User: The target is Immunity protein 51 from Pseudomonas: MFLEITGFLADDSEDSSIKFELDVQPEFEKAVMDILGWENLAAECDGELLLTDEQVRKISSAINEQLPMTLDMFIGVRG

The starting nanobody, numbered sequentially like the target, is: QVQLVESGGGLVQPGRSLRLSCAASGYKLRKLDSAWYRQAPGKQRELVASIYRGGSISYADSVKGRFTISRDNGKNTVYLQMNSLKPEDTAVYYCNVNRGIYWGQGTQVTVSS

A model of the two together, with the target as the first chain:
């Protein structure tokens, strides 16, 4: 199981395709889990979370990646 | 930002029904996970029912067959239909949207003769 970040166009867009995709590397997983307040991956494997702008900024800094702020960014558990 | 307005709580006799509503603004609920939680005095908040963005639904065992969660995407509202109410269902009911990020203020449901 691992964390995946995905980006989509706005909630009223007819285009539902993924516009951004990133697997959170194992070395950053703990930091991202702490930002989300998640204790284990299995507890969060149902559904997906729409990240707030604050969460996107914190995660971007924690994983040292430029996450697009113009997309609706989700995080979920895969695998 | 998502704002949630809950309604439909009240005092009813055992065996009766109530319908809770949670109207959302700021984002389309069809794109988010929604849930109802409840908290009785002196107890932990517990999950009652979930409806996921893909439309799948789950229920706590204590309410299966009596409660129905649904979503009206046109009204951007999630509902909890509560039938065959028991005194044990007495609690403050909370609407939750986006996996713990947005919460309503809660609506009291009291089931007493």

Reply: All structures and binding effects here are a model's predictions, not measurements.

User: The first trial is R30Q+L32Y+R53I. The nanobody's R30 grazes target D11, L32 rests on target L50, and R53 on target F74. What happens?

Reply: Predicted affinity falls sharply, and the starting design remains the current lead. No reliable pose emerges, so no single change can be blamed.

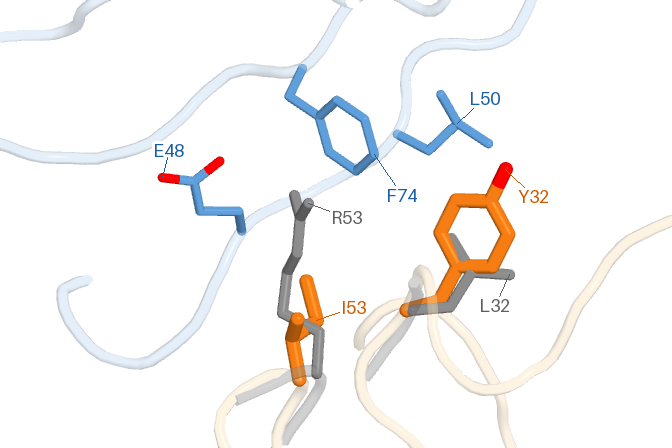
R53I and L32Y overlaid on the earlier pose near target E48, L50 and F74, with old side chains gray, new ones orange and target residues blue. Throughout, dashed lines are the polar contacts of just the one model drawn; the text follows the consensus of the predictions, so the two can differ.

User: What about Y27D+D33L? Y27, in CDR1, touches target D11 and L50 and hydrogen-bonds to D72. D33 meets target G47 and bonds to the E48 backbone.

Reply: The calculation strongly disfavors it and cannot place the nanobody with confidence. Aspartate may repel the target's nearby acids, while leucine cannot make D33's hydrogen bond.

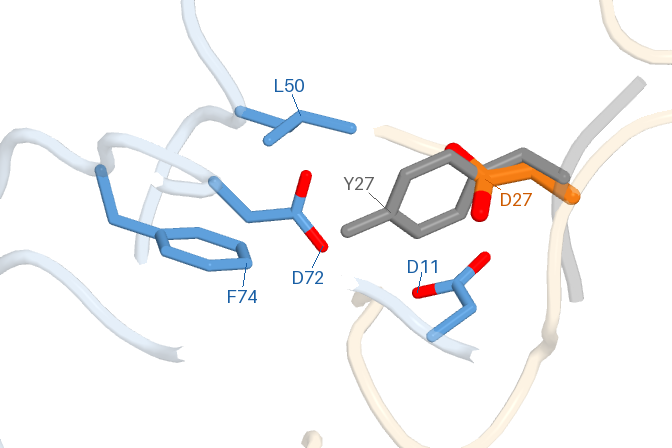
Y27D with target D11, L50, D72 and F74.

User: Y52R changes a CDR2 tyrosine lying against target D46 and G47. How does it fare?

Reply: It comes out behind in the prediction. Arginine touches target D46 and bonds to its backbone but leaves G47. A flat ring probably covers the exposed backbone at glycine better.

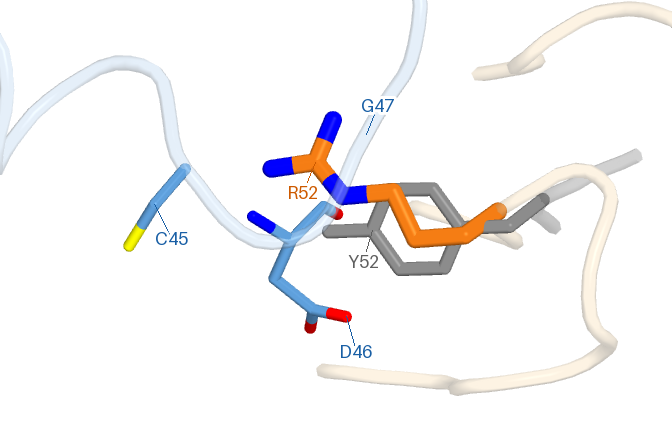
Y52R with target C45, D46 and G47.

User: And R99D? This CDR3 arginine forms a salt bridge with target E44, bonds to the D46 backbone and lies along G47, E48 and L49.

Reply: That is a large predicted loss, with no dependable pose. A short, negative side chain is presumably repelled by this acidic loop.

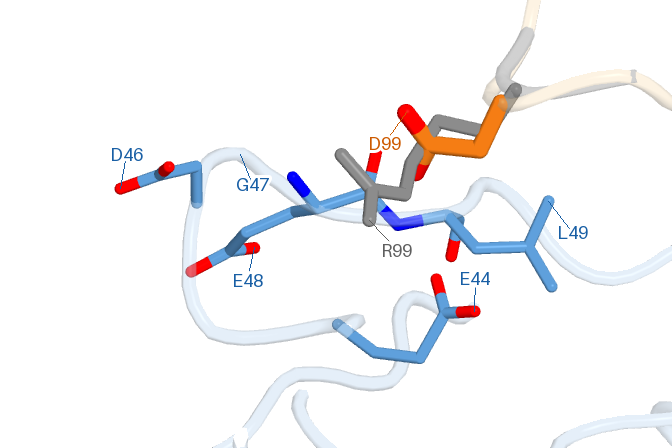
R99D overlaid on the earlier pose near target E44, D46 and E48.

User: Take Y27L+N98Y+R99K. Y27 bonds to target D72 and R99 pairs with target E44, while N98 touches target L50 and bonds to its backbone.

Reply: It finishes far behind in the prediction, without a settled pose. Lysine keeps the charge, but leucine cannot hydrogen-bond and tyrosine may crowd position 98. Their effects cannot be separated.

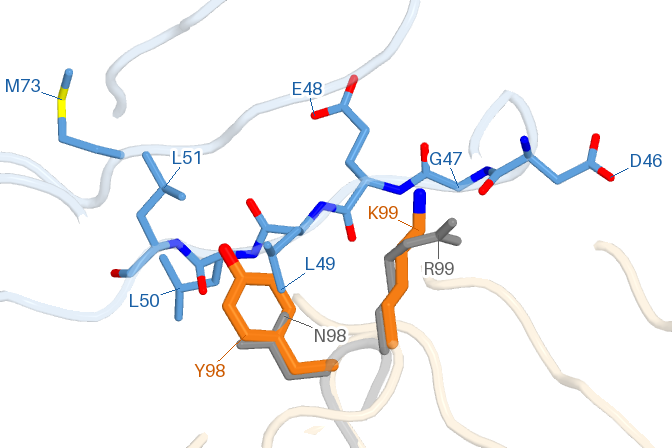
R99K and N98Y overlaid on the earlier pose near target D46, E48 and L50.

User: What does N98L+I101Q do? N98 holds the target's L50 backbone, and I101, also in CDR3, only brushes target L49, T52 and Q55.

Reply: It is predicted to diminish binding greatly, and the pose is uncertain. Leucine resembles asparagine in size but lacks its amide, so the missing hydrogen bond is a plausible cause.

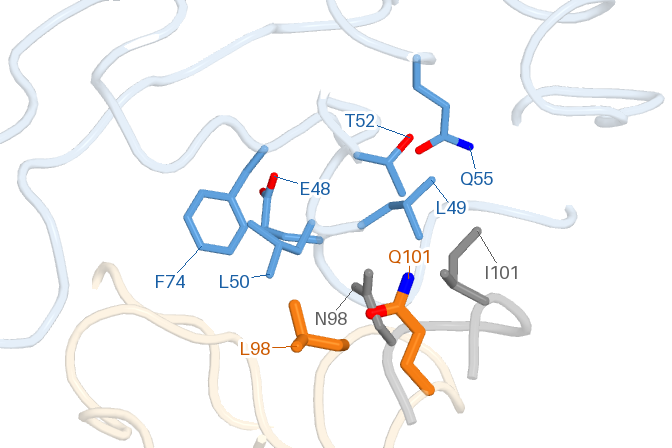
N98L and I101Q with target L49, L50, T52 and Q55.

User: How about Y52Q+N98M, replacing the ring on target D46 and G47 and the amide at target L50?

Reply: Predicted affinity drops steeply, with no credible pose. Flexible glutamine and nonpolar methionine may substitute poorly for a flat ring and a backbone-bonding amide, though neither is tested alone.

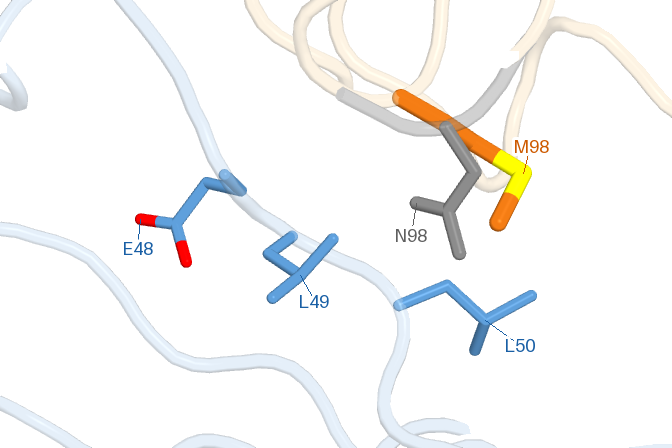
N98M with target E48, L49 and L50.

User: Y102L changes a CDR3 residue with no steady target contact. Does it matter?

Reply: The calculation disfavors it. Leucine makes no lasting contact either, and the nanobody's R53 newly touches target F8. The contacts do not explain the loss.

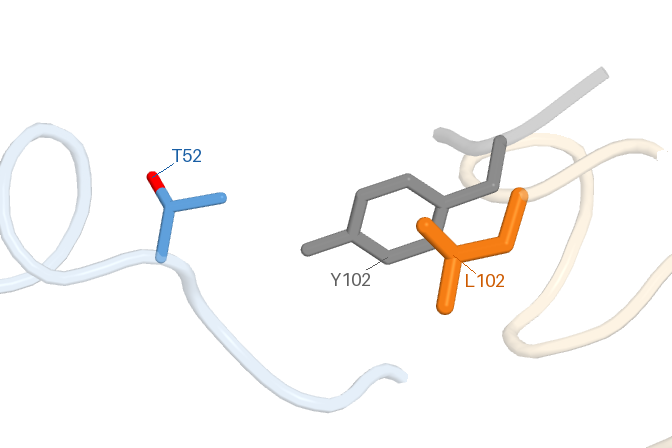
Y102L with target T52.

User: What about R99E, at the arginine paired with target E44?

Reply: It is a heavy predicted loss, and no trustworthy pose appears. Glutamate is longer than aspartate yet also fares badly, which points to charge as the problem.

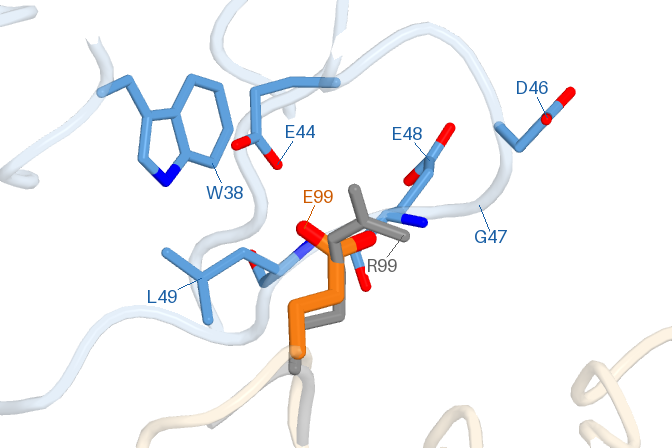
R99E overlaid on the earlier pose near target E44, D46 and E48.

User: And K31R? This CDR1 lysine leans on target D11 and bonds to its backbone.

Reply: It is predicted to boost binding and becomes the current lead. Arginine bonds to the target's L9 and A10 backbones, touches D11 and F74, and forms a salt bridge with D72. The nanobody's R53 also reaches target F8. Arginine's broad guanidinium group can probably engage backbone oxygens and an acid together, which is harder for lysine.

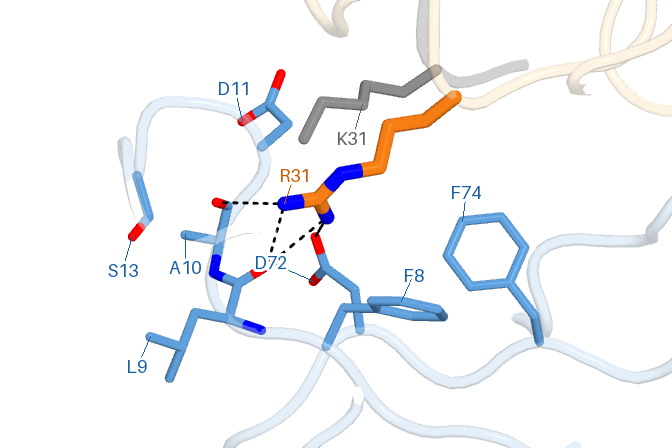
K31R with target L9, A10, D11, D72 and F74.

User: Next is Y27R+R99H+I101Q. Y27 contacts target D11, L50 and D72, R99 bridges to target E44, and I101 grazes target L49.

Reply: The set comes out ahead in the prediction and is now the current lead. R27 forms salt bridges with target D11 and D72 and keeps the L50 contact. H99 gives up target E44 but bonds to the E48 backbone and touches L49, while Q101 merely skims target L50 and T52. The nanobody's R30 gains target S13 and L32 gains F74, though R31 loses D72 and F74. Positive charge between the target's aspartates may drive the gain, but no change is isolated.

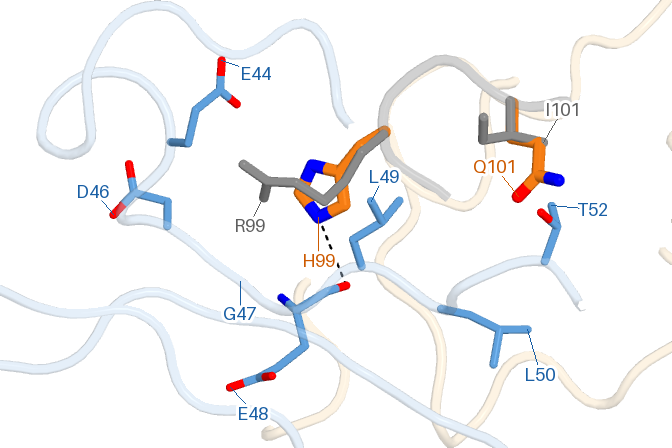
R99H and I101Q with target E44, E48, L49, L50 and T52.

User: What of R27K+R31K+Y52W? R27 pairs with target D11 and D72, R31 now bonds to the target's L9 and D15 backbones, and Y52 covers target D46 and G47.

Reply: Predicted affinity falls a long way, and the pose is unresolved. Charge is conserved, so the arginines' hydrogen-bonding geometry may matter, or tryptophan may be too bulky.

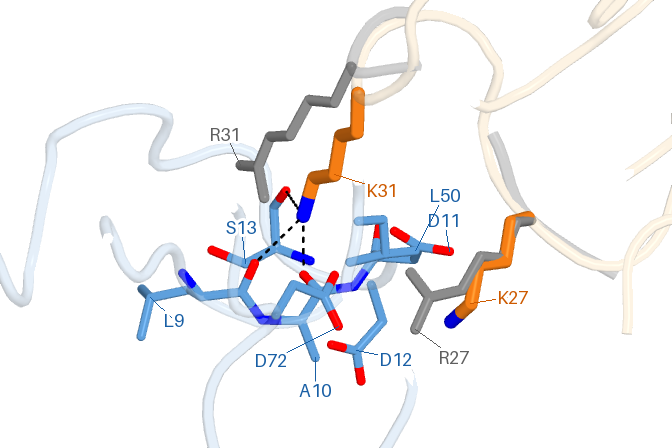
R31K and R27K with target L9, D11, L50 and D72.

User: And H99V? The histidine bonds to the target's E48 backbone and touches L49.

Reply: The calculation strongly disfavors it. Valine retains target L49 but not the hydrogen bond, and the nanobody's D33 loses target G47. Nonpolar contact alone seems insufficient here.

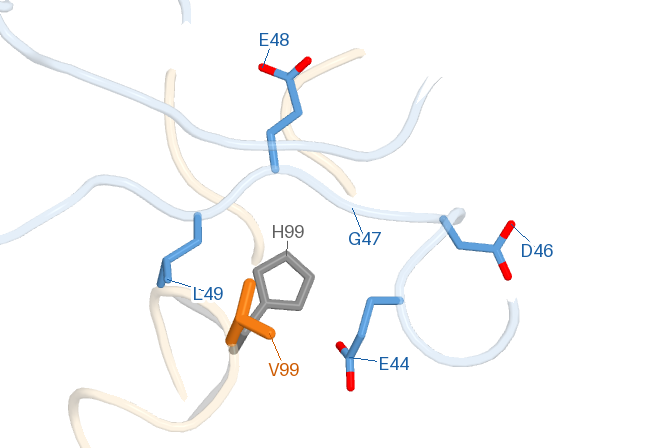
H99V with target G47, E48 and L49.

User: How does R31N+N98A go? R31 holds the target's L9 and D15 backbones, and N98 that of L50.

Reply: It lands far behind in the prediction, with no convincing pose. Asparagine probably lacks arginine's reach, and alanine has no hydrogen-bonding side chain. Either could be responsible.

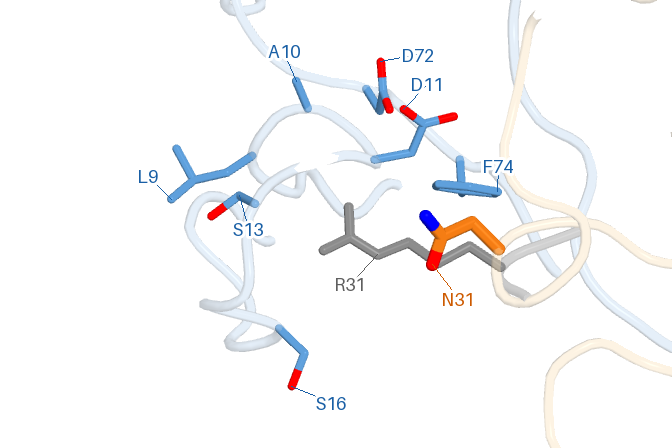
R31N overlaid on the earlier pose near target L9, A10, D11 and D72.

User: Consider G54Y+H99K. G54, in CDR2, has no steady target contact, while H99 meets target E48 and L49.

Reply: Predicted affinity rises, making this the current lead. Y54 rests on target E48. K99 restores the salt bridge to target E44 and the bond to the D46 backbone, and touches E48 and L49. The nanobody's R31 pairs with target D72 again, and R53 now pairs with E48. Added surface and renewed charge pairing may both contribute.

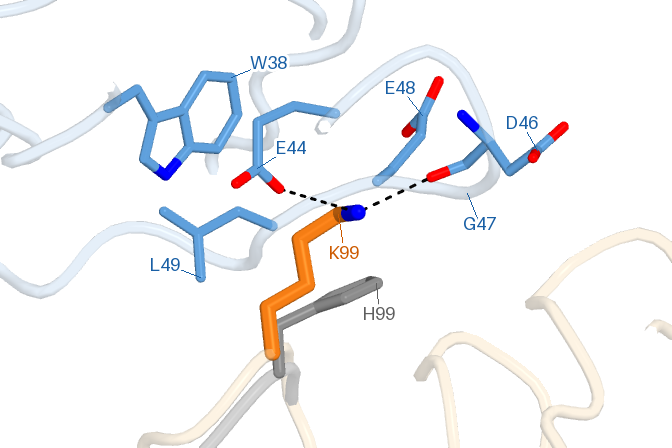
H99K with target E44, D46, E48 and L49.

User: What about K28V? This CDR1 lysine touches target D11 and D12, and its backbone bonds to D11.

Reply: It is predicted to diminish binding. Valine keeps the target D11 contacts but loses D12. The nanobody's R31 gives up target D72 and gains the S13 backbone, while K99 adds target G47. A long, positive side chain probably suits these aspartates better.

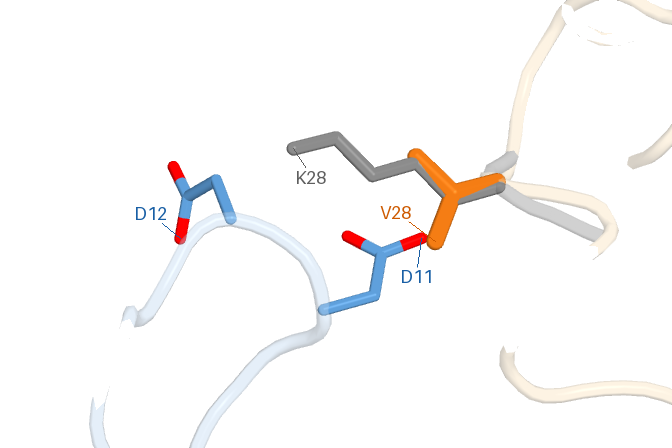
K28V with target D11 and D12.

User: And K28H+R30H+R53V? K28 lies on target D11 and D12, R30 bonds to the D11 backbone, and R53 touches target F8 and F74 while pairing with E48.

Reply: That is a large predicted loss. H28 adds a bond to target D11 but leaves D12, H30 has no steady contact, and V53 only touches target G47 and E48. The nanobody's R31 loses its D11 contact and D72 bridge, despite added contacts from R27 and Y54. Stripping positive charge opposite an acidic surface is a likely cause.

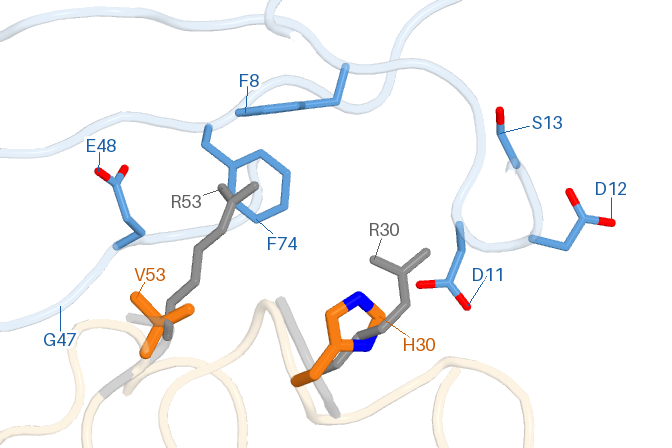
R53V and R30H with target F8, D11, G47, E48 and F74.

User: What does L32Y+R53K do? L32 sits on target L50, and R53 spans target F8, F74 and E48.

Reply: It is heavily disfavored by the calculation. Y32 keeps target L50, adds F74 and bonds to D11, while K53 keeps the E48 bridge but loses the aromatic contacts. The nanobody's R27 no longer pairs with target D11, nor R31 with D72. Tyrosine may displace those arginines, and lysine may cover the rings less well.

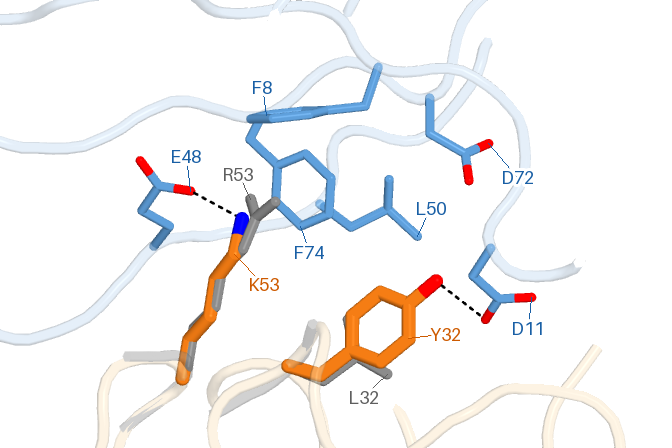
R53K and L32Y with target F8, D11, E48, L50, D72 and F74.

User: Which design is best overall, and what does this target want?

Reply: The current lead, carrying Y27R+K31R+G54Y+R99K+I101Q, comes out far ahead of the start in the prediction, with a confidently modelled interface.

Its sequence is: QVQLVESGGGLVQPGRSLRLSCAASGRKLRRLDSAWYRQAPGKQRELVASIYRYGSISYADSVKGRFTISRDNGKNTVYLQMNSLKPEDTAVYYCNVNKGQYWGQGTQVTVSS

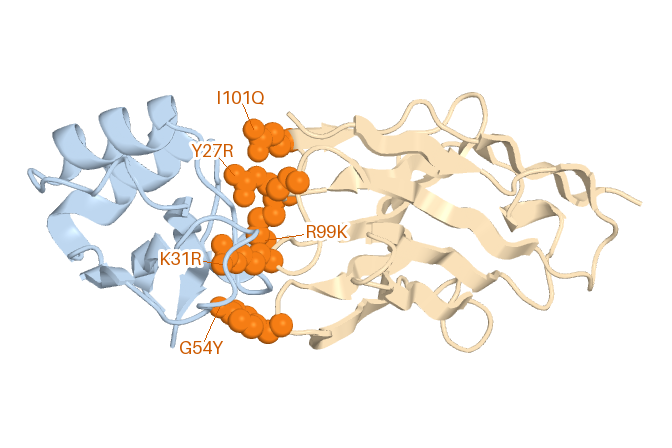
The whole final complex, with the target pale blue, the nanobody pale orange and side chains that differ from the start as orange spheres.

The predictions favor long, positive side chains facing the target's acids. In the nanobody, that means R27 and R31 at target D11 and D72, K28 and R30 along the D11 loop, R53 between target E48 and the F8 and F74 rings, and lysine or arginine at 99 reaching target E44, though histidine appears tolerated there.

They also favor the nanobody's tyrosines at 52 and 54 against target D46 to E48, L32 on target L50, and D33 and N98 bonding to the target's E48 and L50 backbones. Several of these preferences rest only on combined changes.

The predictions argue against acids or valine at nanobody position 99, valine at 28, arginine at 52 and leucine at 102. More tentatively, avoid an acid at 27, tyrosine at 32, and replacing N98 or R53.